Designing a minibinder against phosphoglycerate mutase

A binder for this site on phosphoglycerate mutase from Flavobacteriaceae faces two kinds of chemistry. One region is rich in arginine and histidine, whose polar groups need partners when shielded from water. Another presents aliphatic and aromatic side chains, for which shape matters.

Target sequence: MKKVIIFILLFTASFYLQAQEDVATTYYFVRHAEKQVDGTRNPHLTEEGKARANKLGTMFKNEKIDVIYTTDYYRTKETASGIAVAMKMPEKLEPGSIFNITVKAYDPRDINLPQFLKETKGKRVVVVGHSNTTPNFVNSILGKKKYEQIDESVYGNVYIVTVIGDKAEATLFNID

Starting binder: QSELIELLLRALQEFSNSPSDDDSGSGSGSSEDFDPNESPEARARRRRNSRRFFGIAEALRRAAQ

In silico complex, binder last:
Amino acid sequence: MKKVIIFILLFTASFYLQAQEDVATTYYFVRHAEKQVDGTRNPHLTEEGKARANKLGTMFKNEKIDVIYTTDYYRTKETASGIAVAMKMPEKLEPGSIFNITVKAYDPRDINLPQFLKETKGKRVVVVGHSNTTPNFVNSILGKKKYEQIDESVYGNVYIVTVIGDKAEATLFNID
Amino acid sequence: QSELIELLLRALQEFSNSPSDDDSGSGSGSSEDFDPNESPEARARRRRNSRRFFGIAEALRRAAQ
Repeated sequence: MKKVIIFILLFTASFYLQAQEDVATTYYFVRHAEKQVDGTRNPHLTEEGKARANKLGTMFKNEKIDVIYTTDYYRTKETASGIAVAMKMPEKLEPGSIFNITVKAYDPRDINLPQFLKETKGKRVVVVGHSNTTPNFVNSILGKKKYEQIDESVYGNVYIVTVIGDKAEATLFNID
Repeated sequence: QSELIELLLRALQEFSNSPSDDDSGSGSGSSEDFDPNESPEARARRRRNSRRFFGIAEALRRAAQ
């Protein structure tokens, strides 16, 4: 009797989980925009870089982005803020939510992937990184090495990663 | 339009007018876009600047309500 009841509860819980619609998570991974060549390790964006951040934000305007993740360099933070400003949300559809994009930091050398996937689940996310970290982040979500390091002259790659349940897929295109 | 966009643009201009952080250029001679071997001083400076950046972002989010 107890074993049958436990089995029924586990079986019905399994059906309940299957009947719930799996929520899709969408990531837009980009390298930071064009940086100054000023002899430093933490340069600001060029004017061209600022224009690219605006172009990216305009592209994302209707994608309902919930959060932007960035590393803590000037070039990545300025790309992230330029995207956020250019995305300019429509006037609120929810009470108290006029400019509703969260900007968060991450460290490319210390990514807790299970926690990242959990906290972003069901969200639409922009991730700003570097030529030598962004493809690795995408690959880690895919569970395989699909993408190589970005060529240093390339700033227009957009990696679209969709996660549904335990499956992830990615498409790469360039906006230039 | 609004005062939010103007405030954010002013905040970005002040942030963008900060001197480039030469201390962050003390890496191991790596030419990589992200340098995992940066000096502790450069890392500390970036962390201080990051607090200001995220503080501005939060203030603007609140002001936009």

The binder has two helices joined by a long loop. Every structure and binding effect described here is computed, and nothing was measured. Each mutant is compared with the parent sequence, meaning the best design so far.

The first mutant, p.Ala57Ile, enlarges a helix 2 residue that has no steady contact with the target. Predicted binding is stronger. Ile57 rests against target Val103, probably filling nonpolar space that alanine cannot reach. Although binder Arg46 loses its salt bridge to target Asp72, this mutant becomes the parent sequence.

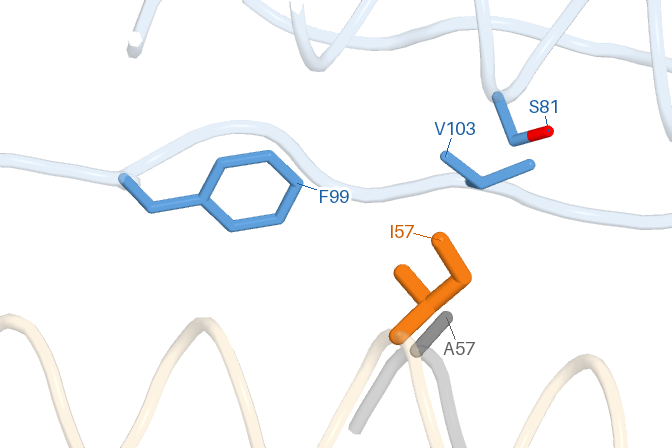
Binder mutation p.Ala57Ile near target Ser81, Phe99 and Val103, with the old side chain gray, the new one orange and target residues blue. The close-ups each come from a single predicted structure, whose polar contacts are dashed; a bond that most other predictions lack is treated as absent in the text.

In p.Phe15Trp/p.Phe34Glu/p.Leu60Glu/p.Arg61Thr, the helix 1 residue Phe15 starts out against target Tyr74 and Glu78. Loop residue Phe34 lies among target Tyr73, Pro108, Arg109, His130 and Thr133, while Leu60 and Arg61 in helix 2 both touch target Phe99. The modelled interface deteriorates sharply, leaving no reliable binding arrangement. Putting carboxylates at two hydrophobic contacts is a plausible cause, but the four effects cannot be separated.

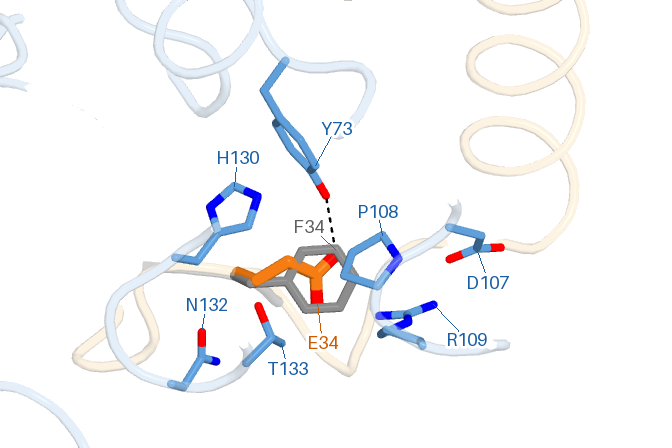
Mutation p.Phe34Glu with target Tyr73, Pro108, Arg109, His130 and Thr133.

The mutant p.Ser24Asn/p.Asp35Ala/p.Phe53Met alters a loop contact with target Thr40, a loop salt bridge to target Arg41, and a helix 2 ring lying against target Lys77 and Ser81. It is expected to be a far weaker binder, and cannot be placed on the target with confidence. Losing either the charge pair or the broad aromatic surface could contribute.

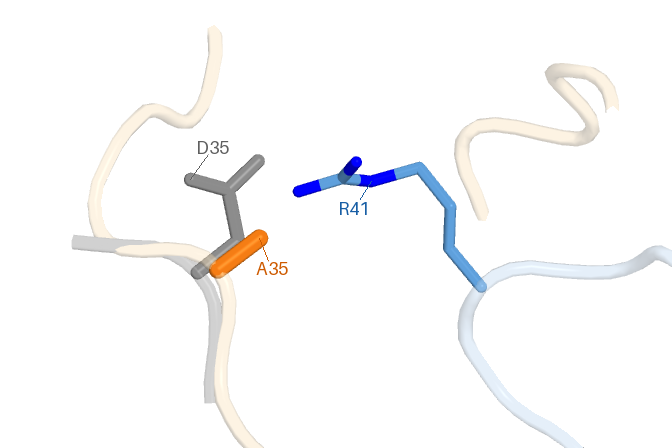
Mutation p.Asp35Ala beside target Arg41.

In helix 1, p.Glu6Ala shortens a side chain that touches target Leu93. Predicted binding is essentially unchanged. That contact disappears and binder Asn49 gains a hydrogen bond to target Tyr74. The glutamate seems to contribute little, and the parent sequence is kept.

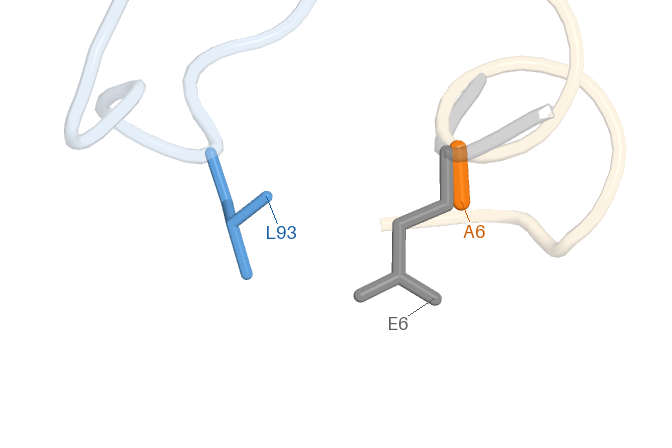
Mutation p.Glu6Ala beside target Leu93.

Also in helix 1, p.Ser16Glu replaces a residue that touches target Glu78 and hydrogen-bonds through its backbone to target His44. The modelled interface holds level. Glu16 keeps both contacts and adds a salt bridge to target Lys50, whose benefit may be offset by desolvation or the nearby acid. The mutation is not retained.

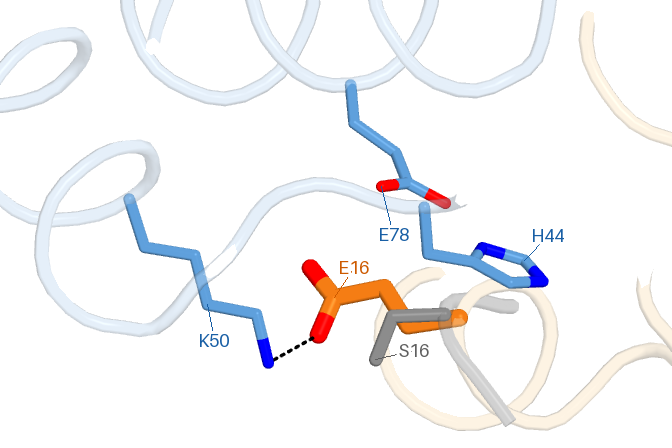
Mutation p.Ser16Glu with target His44, Lys50 and Glu78.

The loop mutation p.Ser26Ala removes a hydroxyl from a residue with no persistent target contact. Predicted binding stays about the same. Alanine finds no partner either, so Ser26 remains.

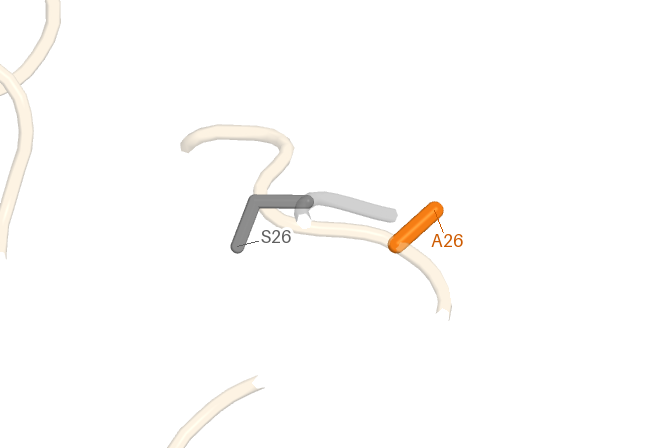
Mutation p.Ser26Ala, with no target residue close enough to be drawn.

Next comes p.Phe15Tyr/p.Arg46His/p.Asn49Ser. In the parent, Phe15 touches target Tyr74 and Glu78, Arg46 in helix 2 lies against target Asp72 and Tyr73, and nearby Asn49 lacks a steady partner. This mutant is expected to be a stronger binder. Tyr15 stays against Tyr74 and now touches and hydrogen-bonds to target Lys77. His46 keeps arginine's contacts and adds a hydrogen bond to target Asn42, while Ser49 only grazes the surface. Binder Glu38 also settles against target Tyr73. Adding polar bonds while preserving packing may explain the gain, though no single mutation can be credited. All three enter the parent sequence.

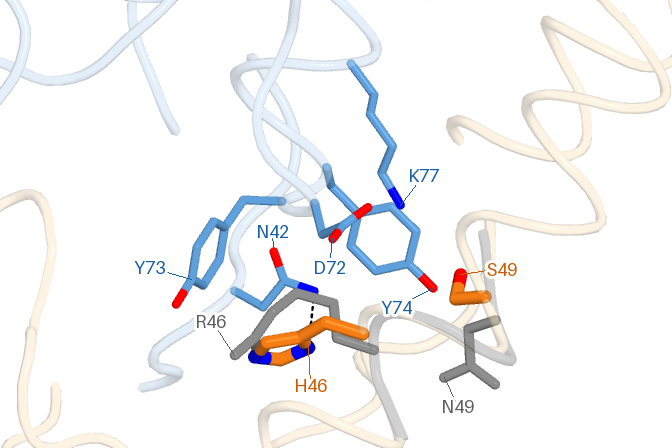
Mutations p.Arg46His/p.Asn49Ser with target Asn42, Asp72, Tyr73, Tyr74 and Lys77.

The mutant p.Ser2Glu/p.Ser16Arg/p.Gly27Ala changes two residues without steady contacts, Ser2 in helix 1 and Gly27 in the loop, along with the serine beside target His44 and Glu78. Predicted binding is weaker. Glu2 reaches target Leu93, Ala27 brushes target Arg41, and Arg16 keeps serine's contacts without forming a salt bridge. Binder Tyr15 no longer lies against target Lys77. That loss, or restricted loop geometry, may matter, and the set is discarded.

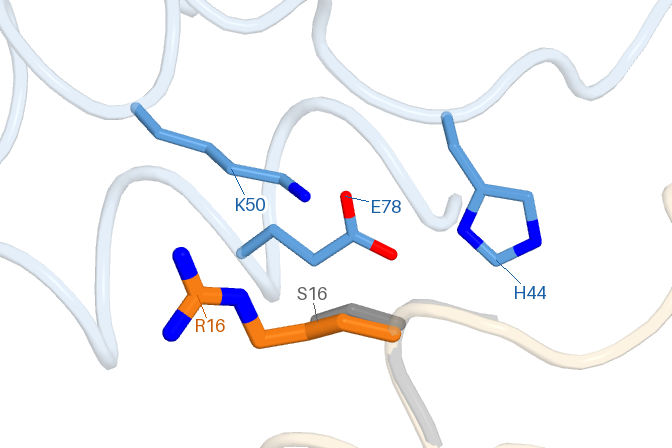
Mutation p.Ser16Arg with target His44, Lys50 and Glu78.

The mutations p.Ser16Tyr/p.Asp33Glu/p.Phe34Trp/p.Arg61Asn revisit Ser16, the Phe34 pocket and Arg61's contact with target Phe99. They also lengthen loop residue Asp33, which forms salt bridges with target Arg31 and Arg75 and hydrogen bonds with target His32, His130 and Ser131. The modelled interface deteriorates greatly. Trp34 keeps phenylalanine's contacts, Tyr16 adds a hydrogen bond to target Ser81, and Asn61 bonds to the backbone of target Ile101. Glu33, however, loses the whole polar network and remains near the like charge of target Glu152. Its extra methylene is the leading suspect, although it is not tested alone.

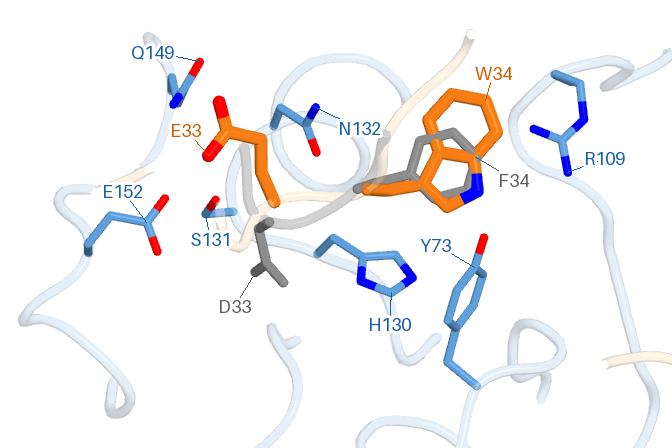
Mutations p.Asp33Glu/p.Phe34Trp with target Tyr73, Arg109, His130, Ser131 and Glu152.

With p.Pro36Ala, the loop gives up a proline that only skims target Arg109. There is no appreciable change in predicted binding. Ala36 rests against that arginine, while binder Leu60 loses touch with target Met89. The ring appears dispensable, but the parent sequence stands.

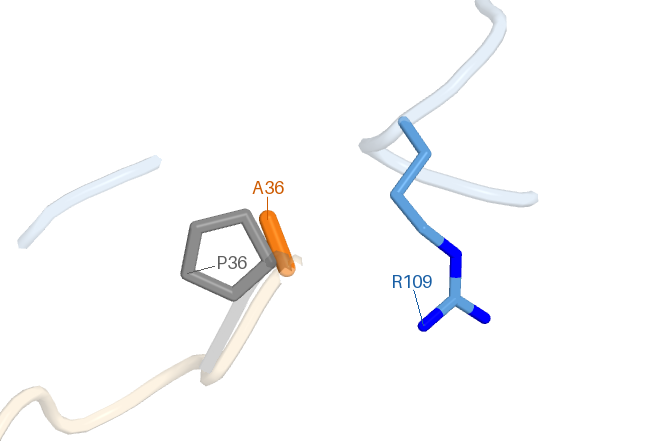
Mutation p.Pro36Ala beside target Arg109.

In p.Glu38Val/p.Arg47Gln/p.Phe54Leu, the outgoing loop glutamate hydrogen-bonds to target Tyr73. In helix 2, Arg47 makes only glancing contact with target Asp72, and Phe54 covers target Thr70, Val103, Lys104 and Ala105. Predicted binding is much weaker, with no dependable placement of the binder. Valine cannot supply the hydrogen bond and leucine may cover the strands poorly, so either could be responsible.

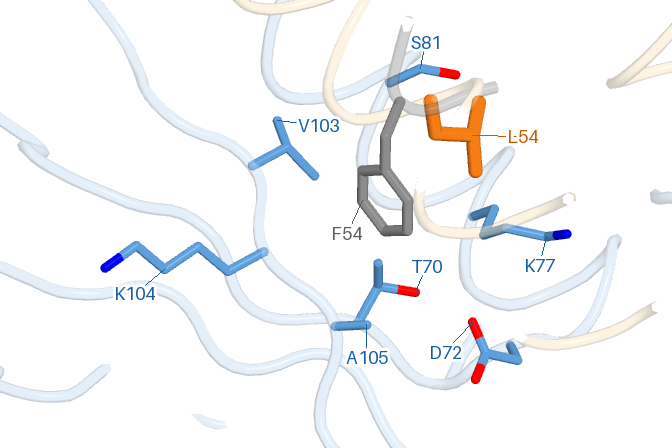
Mutation p.Phe54Leu, overlaid on the parent's pose, with target Thr70, Val103, Lys104 and Ala105.

The single mutation p.Leu60Val shortens a helix 2 side chain touching target Met89 and Phe99. The result is expected to be a weaker binder. Val60 reaches only Phe99. Because the Met89 contact also vanishes without penalty in p.Pro36Ala, valine's lower helix propensity may be part of the explanation. Leu60 is kept.

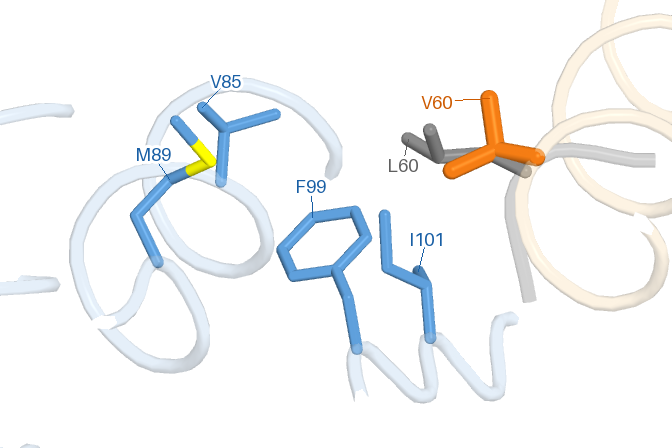
Mutation p.Leu60Val with target Val85, Met89, Phe99 and Ile101.

At the neighboring position, p.Arg61Leu removes the charge from a residue lying against target Phe99. The modelled interface is neither better nor worse. Leu61 instead touches target Ala84 and Lys88. Binder Leu60 and Ala64 leave Phe99, while Ile57 gains target Ser81 and Gln65 bonds to target Asn100. The helix seems to trade comparable contacts, and Arg61 stays.

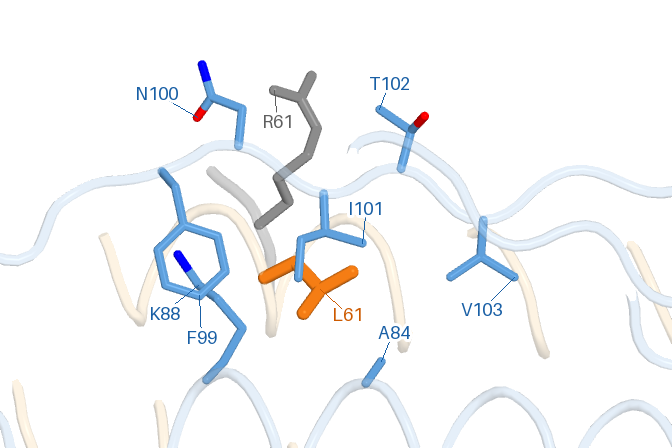
Mutation p.Arg61Leu with target Ala84, Lys88, Phe99 and Asn100.

The mutant p.Glu6Ser/p.Arg43Ala/p.Phe54Arg/p.Arg61Lys changes Glu6, now without a steady contact, and three helix 2 residues. Arg43 lies against the like-charged target Arg109, Phe54 covers the strand patch around target Val103, and Arg61 touches target Phe99. A large drop in binding is predicted. Ser6 and Ala43 make only marginal contacts, and Lys61 hydrogen-bonds to target Thr102. Arg54 abandons the patch for a salt bridge with target Asp72, probably a poor exchange for aromatic packing, though the other mutations may contribute.

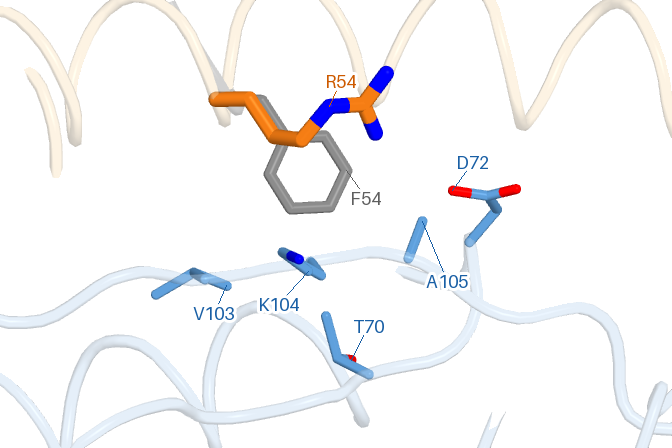
Mutation p.Phe54Arg with target Thr70, Asp72, Val103, Lys104 and Ala105.

In p.Gln1Ser/p.Ser2Glu/p.Asp23Pro/p.Ala64Ser, the two N-terminal residues and loop residue Asp23 begin without steady contacts, while Ala64 at the end of helix 2 touches target Phe99. The modelled interface improves. Ser64 lies against target Ile98 and Phe99 and hydrogen-bonds to the latter's backbone. Ser1 remains free, and Glu2 and Pro23 touch the target only lightly. Binder Gly25 and Ser26 gain backbone hydrogen bonds with target Gly39, and Ser26 also bonds to the backbone of target Arg41, though Leu60 loses target Met89. Proline may help organize the loop, but its effect cannot be separated from the others. This mutant becomes the parent sequence.

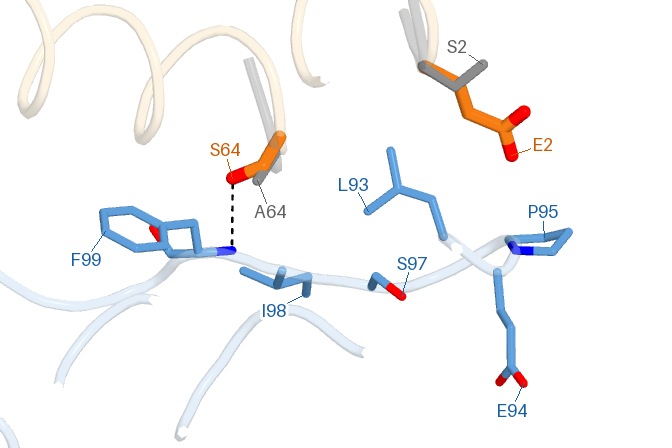
Mutations p.Ser2Glu/p.Ala64Ser with target Leu93, Glu94, Pro95, Ile98 and Phe99.

The mutation p.Ile5Arg introduces a charge where helix 1 meets target Leu93. Predicted binding is weaker. Arg5 moves to target Met89, which binder Leu9 and Leu60 now also touch, and Ser64 loses its hydrogen bond to target Phe99. This nonpolar surface apparently suits isoleucine better, and Ile5 is retained.

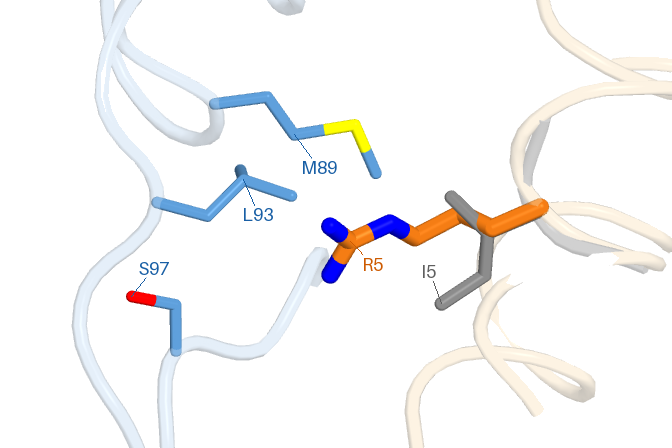
Mutation p.Ile5Arg with target Met89, Leu93 and Ser97.

In helix 2, p.Ser50Tyr replaces a small residue that hydrogen-bonds to target Asp72 and Lys77. The modelled interface deteriorates. Tyr50 lies against target Asp72 and Ala105 but makes neither bond. Binder His46, Ser49 and Ile57 each lose a contact, despite new loop contacts from Asp22. The bulky ring probably disturbs the seating of the helix, so Ser50 stays.

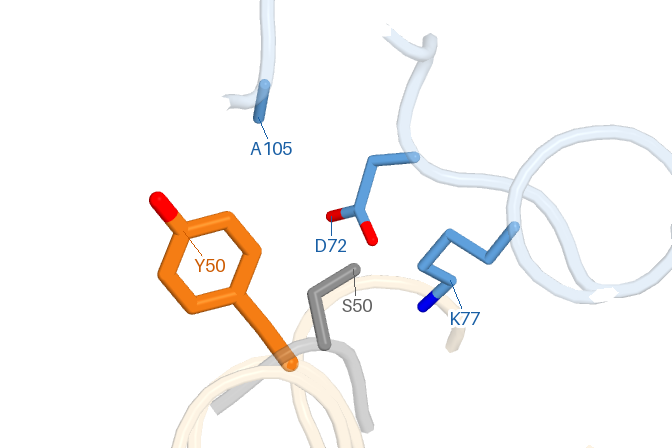
Mutation p.Ser50Tyr with target Asp72, Lys77 and Ala105.

The best design carries p.Gln1Ser/p.Ser2Glu/p.Phe15Tyr/p.Asp23Pro/p.Arg46His/p.Asn49Ser/p.Ala57Ile/p.Ala64Ser. It has a confidently modelled interface and is expected to be a much stronger binder than the starting design.

Final binder: SEELIELLLRALQEYSNSPSDDPSGSGSGSSEDFDPNESPEARARHRRSSRRFFGIIEALRRASQ

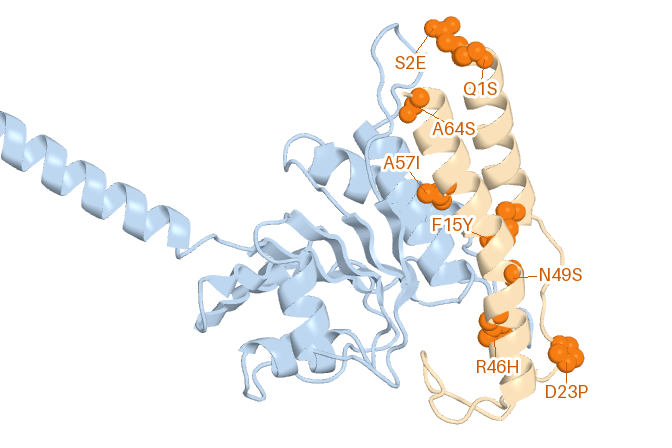
The final complex, with the target pale blue, the binder pale orange and side chains that differ from the start as orange spheres.

The predictions favor a binder with a short carboxylate at position 33, among target Arg31, Arg75 and the histidines, beside an aromatic residue at 34. They also favor Phe53 and Phe54 in helix 2, and Asp35 and Glu38 facing target Arg41 and Tyr73, although the evidence for all these positions comes from combined mutations. Single mutations support Ile5, Ile57 and Leu60 against the target's nonpolar surfaces and a small hydroxyl side chain at 50. Tyr15, His46 and Ser64 add hydrogen bonds as members of favorable sets, as does the loop following Pro23. The changes to avoid are lengthening Asp33, enlarging Ser50, shortening Leu60, and putting charge in place of hydrophobic packing at positions 5, 34, 54 or 60.